# Nanobody variants against a putative Paracoccus pterin-4-alpha-carbinolamine dehydratase

The surface covered by this nanobody, on a putative pterin-4-alpha-carbinolamine dehydratase from Paracoccus, consisted of a largely nonpolar helix face and a neighbouring loop with exposed backbone and acidic side chains. All structures and binding changes came from computer prediction, with nothing measured at the bench.

Target sequence: MTLARQPITQGAHRLEPETLAARLAELPGWTLTPDGDAIRRIWRLRDFRQAAALANVVAWQAEAANHHPDIAFGWGHASVAFTTHSAKGVTLNDLIMAARLNLALPD

Starting nanobody: EVQLVESGGGLVQPGGSLTLSCAASGFTISDYFMAWYRQAPGKKRELVAFIYIAGKTDYMDSVKGRFTISRDNAKNSVYLQMNSLRAEDTAVYYCAAIDFDGRVRSWGQGTLVTVSS

A model of the two together, with the target as the first chain:
């Protein structure tokens, strides 16, 4: 409810591991990369058209928020990864975007 | 059965060293973030050291430079090397395995470390 509604802010700091883990547990589908530097979600989809459509929705959400992920997609799948380069890791902004995408996109 | 078993605790004088071990069974630690927590009497359990799957580590400020977390995926074990021990390090130390989604898969039962003259 509330994480997705928080504003994206400049100067966000890298989250401590305990805080990141607790917040991530509240975000279905999102996982921490093995190095701890990004969060990622993969969608399984029917075909390439669906993957491209999902990627475009993600791109629009990211542009509107001015906080951008890496997007990859192919036939039947799409993946989205958020990190905050200036913080060299995952910040609250990355989690906010993940929450917004969970509201905007199918399970 | 999923288990984490800590060992290596004991009584040590200030300035001394201990190595804690955490042996996992029933699952493979290579797929998990691993951590050491501690709990002193009357206090909340606190994160001491965290090791990511890719090997990066994070420490609480008071133990940086003194404690080292490491993992040995082949032995399915995690270690905490504790040097320059202080009285405030006295606590029960717990090993934990944390999944990619941030949930704790398993906690150990704890091993007592007492730092006293």
């Amino acid at each position: 409810m509330t994480l997705a509604r928080q504003p994206i802010t400049q100067g966000a700091h890298r989250l401590e591991p305990e805080t990141l883990a607790a917040r991530l547990a509240e975000l279905p589908g999102w996982t921490l990369t093995p190095d701890g530097d990004a969060i990622r979600r993969i969608w399984r989809l029917r075909d390439f058209r669906q993957a491209a459509a999902l990627a475009n929705v993600v791109a629009w959400q990211a542009e509107a928020a001015n906080h951008h992920p890496d997007i990859a997609f192919g036939w039947g799948h799409a993946s989205v990864a958020f990190t905050t380069h200036s913080a060299k890791g995952v910040t609250l902004n990355d989690l906010i975007m993940a929450a917004r995408l969970n509201l905007a996109l199918p399970d | 059965e999923v288990q984490l078993v800590e060992s290596g605790g004991g009584l040590v004088q200030p300035g001394g060293s201990l190595t804690l071990s955490c042996a996992a069974s029933g699952f493979t630690i290579s797929d998990y973030f691993m951590a050491w927590y501690r709990q002193a009497p009357g206090k909340k359990r606190e994160l001491v050291a965290f090791i990511y799957i890719a090997g990066k580590t994070d420490y609480m400020d008071s133990v940086k430079g003194r404690f080292t977390i490491s993992r040995d995926n082949a032995k399915n074990s995690v270690y905490l090397q504790m040097n320059s021990l202080r009285a405030e390090d006295t606590a029960v130390y717990y090993c934990a395995a944390i999944d990619f989604d941030g949930r704790v898969r398993s906690w150990g039962q704890g091993t007592l470390v007492t730092v006293s003259s």

Numbering runs sequentially along each chain, not by an antibody scheme. Initially, the binder's CDR2 and Phe33 of CDR1 lay against the target loop from Leu32 to Asp37, as did Phe100 of CDR3. Binder Leu47, Phe50 and Asp58 met target Pro17 on the helix. Each variant was built on the running best, at first the starting nanobody.

## F33Y and G102E

The calculation strongly disfavored F33Y with G102E. Phe33 had rested against target Leu32 and Pro34, while Gly102 in CDR3 had grazed target Ala21, Leu24 and Ala25. The variant could not be placed reliably. A hydroxyl and a carboxylate may both have been costly in such nonpolar surroundings.

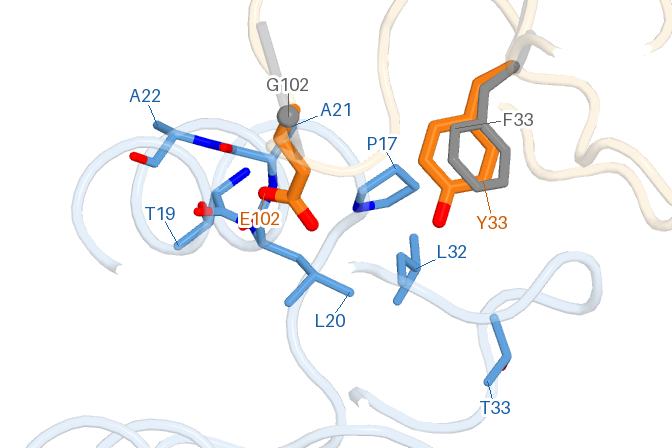
F33Y and G102E laid onto the earlier pose near target Pro17, Ala21 and Leu32, with old side chains gray, new ones orange and target residues blue. Throughout, dashed lines are the polar contacts of just the one model drawn; the discussion ignores those that don't recur across predictions.

## F50I and D58T

With F50I and D58T, the nanobody was far less likely to bind, by the model. Both original CDR2 residues had leaned on target Pro17, and no dependable arrangement emerged without them. Shorter, branched side chains may have failed to cover the proline ring.

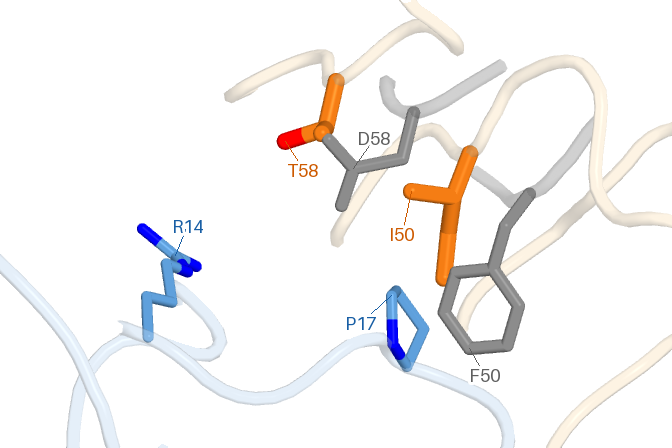
F50I and D58T beside target Arg14 and Pro17.

## D101T

D101T was strongly favored by the calculation and became the running best. This CDR3 position made a backbone-to-backbone hydrogen bond with target Ala25 both before and after, so the contacts did not explain the gain. One possibility was that a neutral side chain cost less than a charged one to hold near the nonpolar helix face.

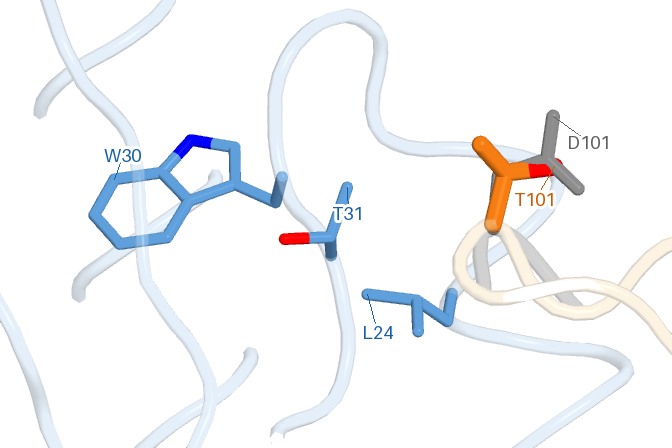
D101T with target Leu24, Trp30 and Thr31.

## I29V and G102L

Adding I29V and G102L made binding more likely, by the model, and both were carried forward. Position 29 in CDR1 had no steady target contact in either form. Where Gly102 had only skimmed the helix, leucine settled against target Leu20, Ala21, Leu24 and Leu32. Filling this hydrophobic patch was the likelier cause, though the edits were not tested apart.

Elsewhere, binder Tyr52 gained contact with target Leu32, binder Ala54 lost its packing against target Pro34, and binder Thr101 and Arg103 lost hydrogen bonds to the backbone of target Ala25.

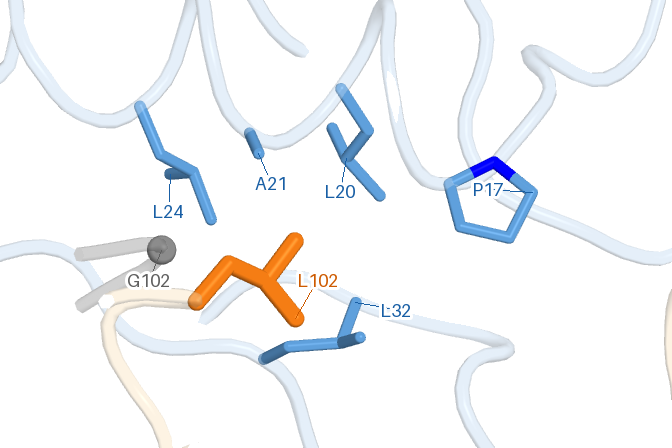
G102L among target Pro17, Leu20, Ala21, Leu24 and Leu32.

## F33W and K56M

The pairing of F33W and K56M was heavily disfavored. Phe33 had contacted target Leu32 and Pro34, and Lys56 in CDR2 had formed a salt bridge with target Asp37, despite the like charge of target Arg14 nearby. The variant's placement was uncertain. Crowding by tryptophan, loss of the salt bridge, or both could have been responsible.

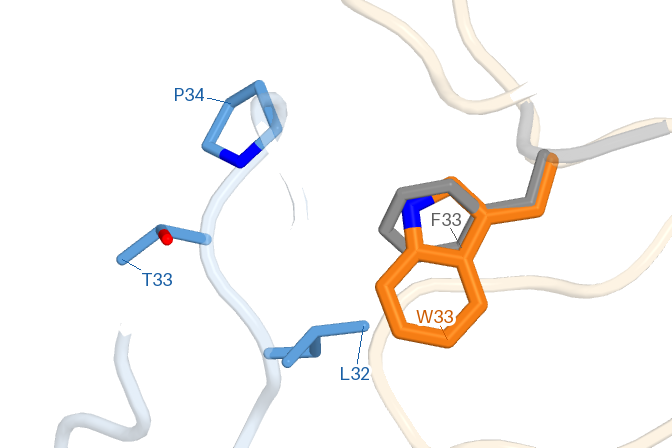
F33W laid onto the earlier pose, with target Leu32, Thr33 and Pro34.

## Y52V

Y52V alone left the nanobody much less likely to bind, by the model. In the running best, this CDR2 tyrosine hydrogen-bonded to target Arg14 and lay against target Leu32, Asp35 and Gly36. The valine variant gave no trustworthy complex, perhaps because a short side chain could not span that stretch of loop.

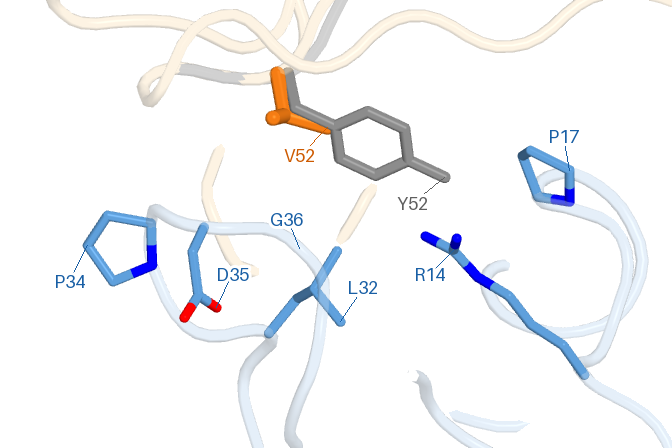
Y52V with target Arg14, Leu32, Asp35 and Gly36.

## Y52W

The calculation sharply disfavored Y52W. Tryptophan kept the contacts with target Leu32, Asp35 and Gly36 and also reached target Pro17, but lacked the hydrogen bond to target Arg14. That loss, or an awkward fit of the larger ring, may have outweighed the added contact.

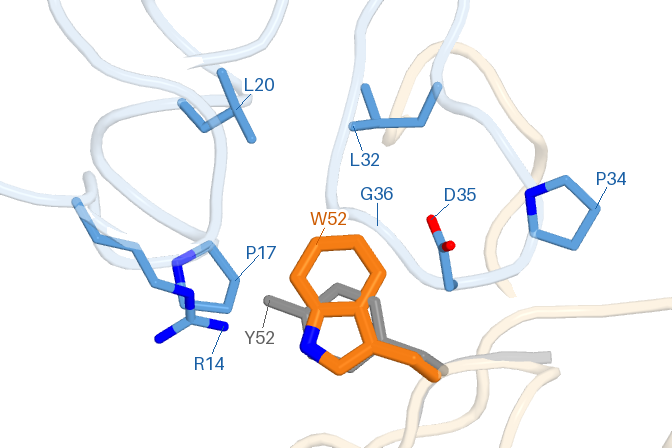
Y52W with target Arg14, Pro17, Leu32, Asp35 and Gly36.

## K56S and L102Y

Binding became far less likely, by the model, with K56S and L102Y, and the variant had no well-defined position. Serine lacked the charge that had paired Lys56 with target Asp37. Tyrosine may also have been too large or polar for the site Leu102 had filled, among target Leu20, Ala21, Leu24 and Leu32.

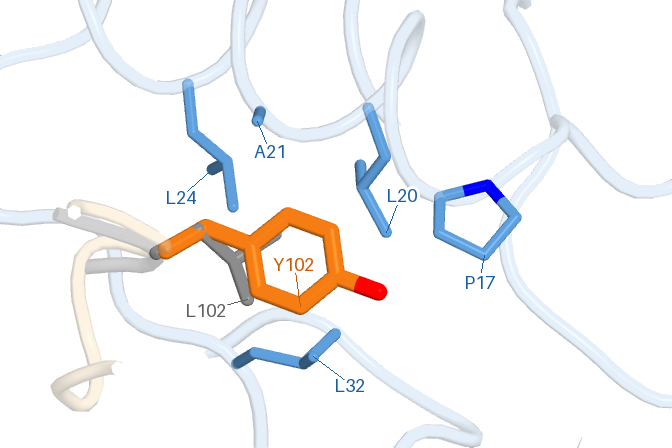
L102Y with target Leu20, Ala21, Leu24 and Leu32.

## Y52R

Y52R was disfavored by a wide margin. No reliable complex showed what replaced the tyrosine's contacts with target Arg14, Leu32, Asp35 and Gly36. Although the target loop was acidic, arginine probably fitted it less well than a rigid ring, and could have been repelled by target Arg14.

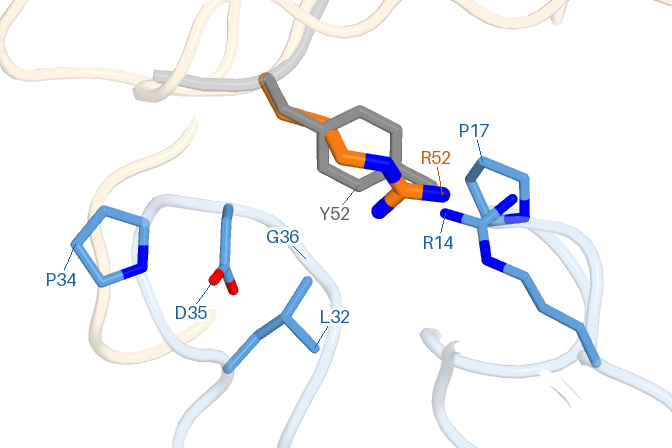
Y52R laid onto the earlier pose, near target Arg14, Asp35 and Gly36.

## A54S and F100T

The calculation favored A54S with F100T, and this variant became the running best. Ser54, like alanine, hydrogen-bonded through its backbone to target Pro34 and touched target Asp35. Thr100 retained the backbone bond to target Leu32 and contact with target Thr31, but gave up the phenyl ring's contact with target Pro34.

Packing also lapsed between binder Tyr52 and target Leu32, and between binder Asp58 and target Pro17. These losses did not explain the gain, though the surviving backbone bonds suggested why small polar residues were tolerated.

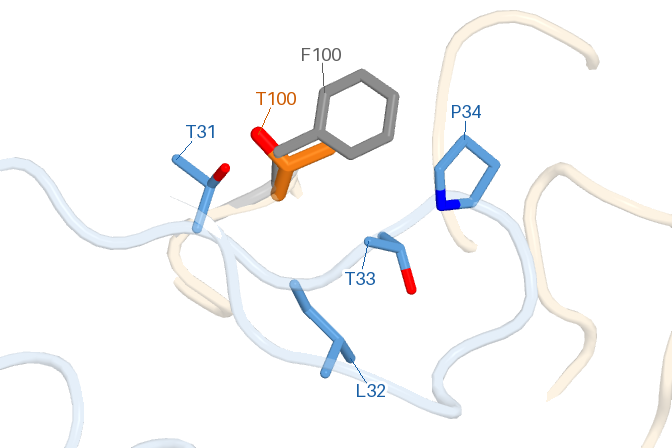
F100T alongside target Thr31, Leu32, Thr33 and Pro34.

## K56R and D58E

K56R with D58E was about as likely to bind as the running best, by the model, and was not kept. Arg56 preserved the salt bridge to target Asp37 and added a hydrogen bond to the backbone of target Asp35, while remaining near target Arg14. Glu58 formed a salt bridge with that arginine, which Asp58 had scarcely reached. The new polar contacts may have done little more than replace interactions with water.

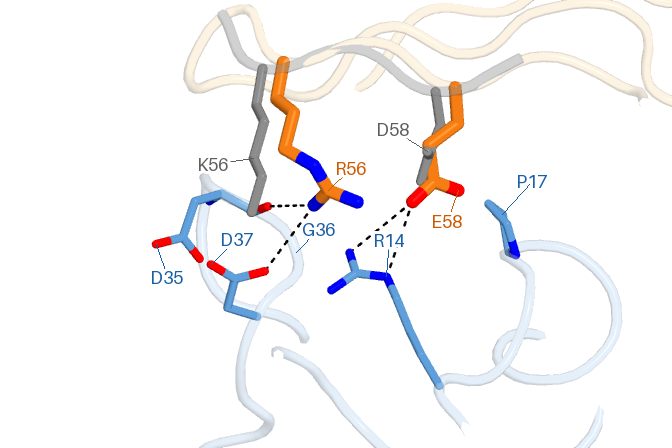
K56R and D58E with target Arg14, Asp35 and Asp37.

## F33L and I53W

Together, F33L and I53W were strongly disfavored by the calculation. Leu33 only brushed target Leu32, whereas phenylalanine had covered both it and target Pro34. Trp53 still touched that proline but lost isoleucine's backbone hydrogen bond to it. Binder Ser54 gained hydrogen bonds to target Pro34 and Asp35, while binder Lys56 lost its salt bridge to target Asp37, suggesting that CDR2 had shifted.

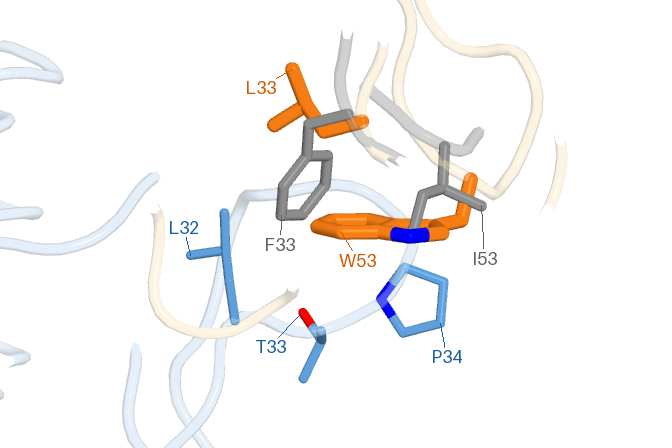
I53W and F33L beside target Leu32, Thr33 and Pro34.

## Y52L and S54T

The variant carrying Y52L and S54T was much less likely to bind, by the model. Tyr52 had been lying against target Asp35 and Gly36, and leucine reached only the aspartate. Thr54 touched target Pro34 and Asp35, but binder positions 53 and 54 both lost their backbone hydrogen bonds to that proline. Either edit could have pulled the backbones out of alignment.

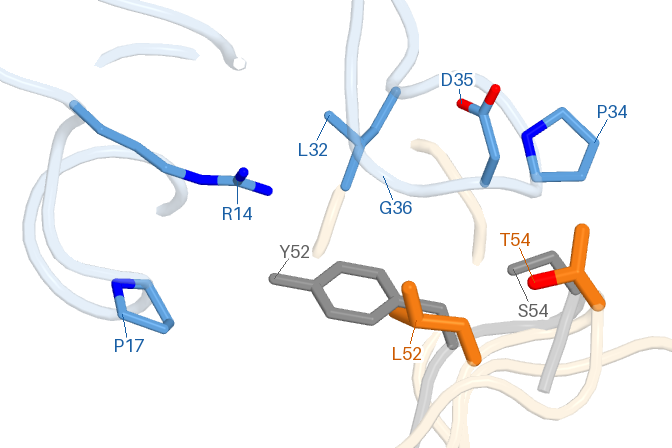
Y52L and S54T with target Pro34, Asp35 and Gly36.

## K56M

On its own, K56M was disfavored, though less severely than it had been alongside F33W in an earlier design. Methionine made only glancing contact with target Asp35, and binder Tyr52 regained contact with target Leu32. The lost salt bridge to target Asp37 apparently mattered more than any relief from repulsion by target Arg14.

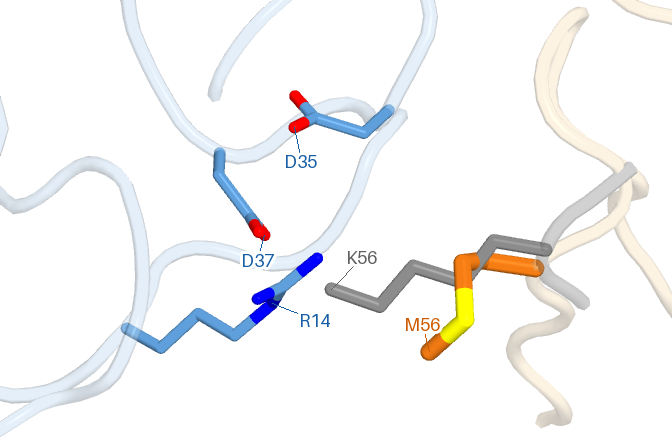
K56M with target Arg14, Asp35 and Asp37.

## Y52E and T100E

The model made binding far less likely with Y52E and T100E, and settled on no convincing complex. Tyr52 had covered target Asp35 and Gly36, while Thr100 had met target Thr31 and Leu32. Added negative charge near an acidic loop plausibly compounded the loss of the ring.

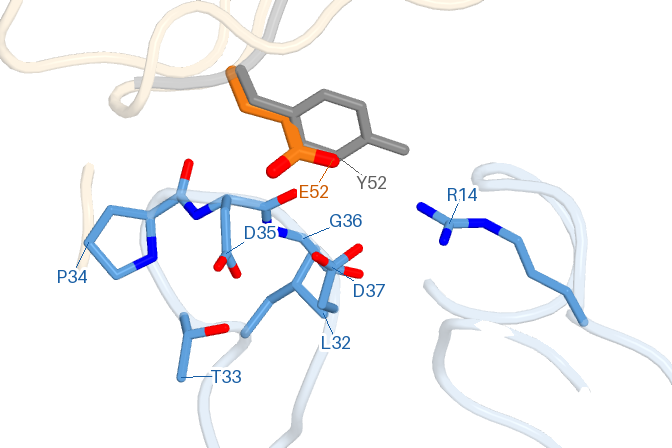
Y52E laid onto the earlier pose, near target Arg14, Asp35, Gly36 and Asp37.

## Y52Q and S54D

Y52Q combined with S54D was heavily disfavored, and its contacts could not be read with confidence. Both original residues had touched target Asp35. Glutamine offered no aromatic face to the loop, and an aspartate at binder position 54 may have been repelled by the target's carboxylate.

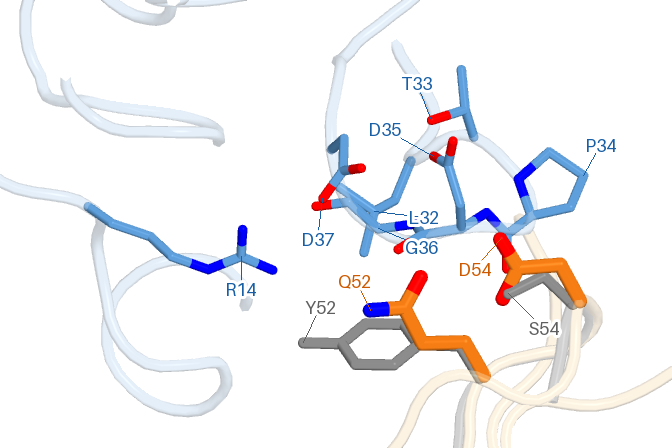
Y52Q and S54D laid onto the earlier pose, near target Pro34, Asp35 and Asp37.

## F33W and T100I

F33W and T100I left the nanobody far less likely to bind, by the model, with its position unresolved. Phe33 had sat against target Leu32 and Pro34, and Thr100 beside target Thr31 and Leu32. Both variants containing Trp33 fared badly, consistent with limited room there, but neither isolated that edit.

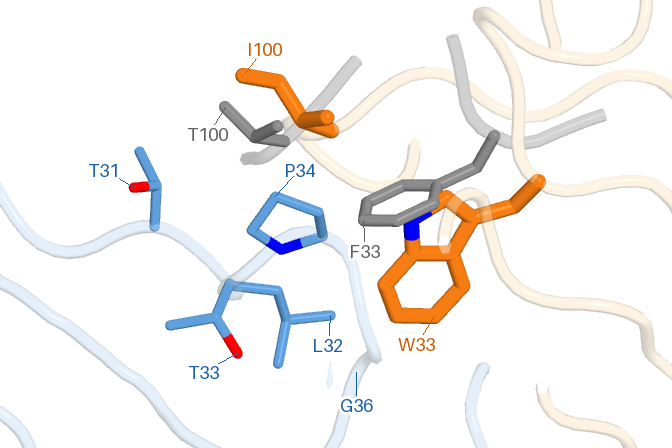
F33W and T100I with target Thr31, Leu32 and Pro34.

## I29V, A54S, F100T, D101T and G102L combined

The best design overall carried I29V, A54S, F100T, D101T and G102L. By the model, it was far more likely to bind than the starting nanobody, and its interface was predicted with confidence.

Final nanobody: EVQLVESGGGLVQPGGSLTLSCAASGFTVSDYFMAWYRQAPGKKRELVAFIYISGKTDYMDSVKGRFTISRDNAKNSVYLQMNSLRAEDTAVYYCAAIDTTLRVRSWGQGTLVTVSS

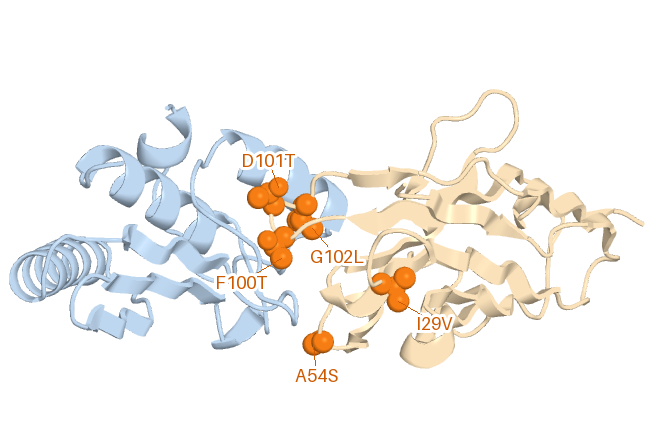
The whole final complex, with the target pale blue, the binder pale orange and side chains that differ from the start as orange spheres.

## What the predictions favored

Along the target loop, the predictions favored backbone pairing: binder Ile53 and Ser54 with target Pro34, and binder Thr100 with target Leu32. Small polar side chains suited positions 54 and 100, edited together, while binder Phe33 and Tyr52 supplied aromatic cover. A positive charge at binder position 56, facing target Asp37, was preferred, with lysine sufficient and arginine tolerated alongside D58E.

On the helix, they favored nonpolar cover, with binder Leu47 and Phe50 over target Pro17 and binder Leu102 against target Leu20, Ala21, Leu24 and neighbouring Leu32. Threonine in place of aspartate at binder position 101 gave the largest predicted gain.

The clearest thing to avoid was replacing binder Tyr52, where valine, tryptophan and arginine were each strongly disfavored alone. Removing the charge of binder Lys56 also cost predicted binding. Paired edits argued, less directly, against changing binder Phe33, shortening Phe50, enlarging Ile53, putting tyrosine at position 102, or adding acidic side chains at positions 54, 100 and 102.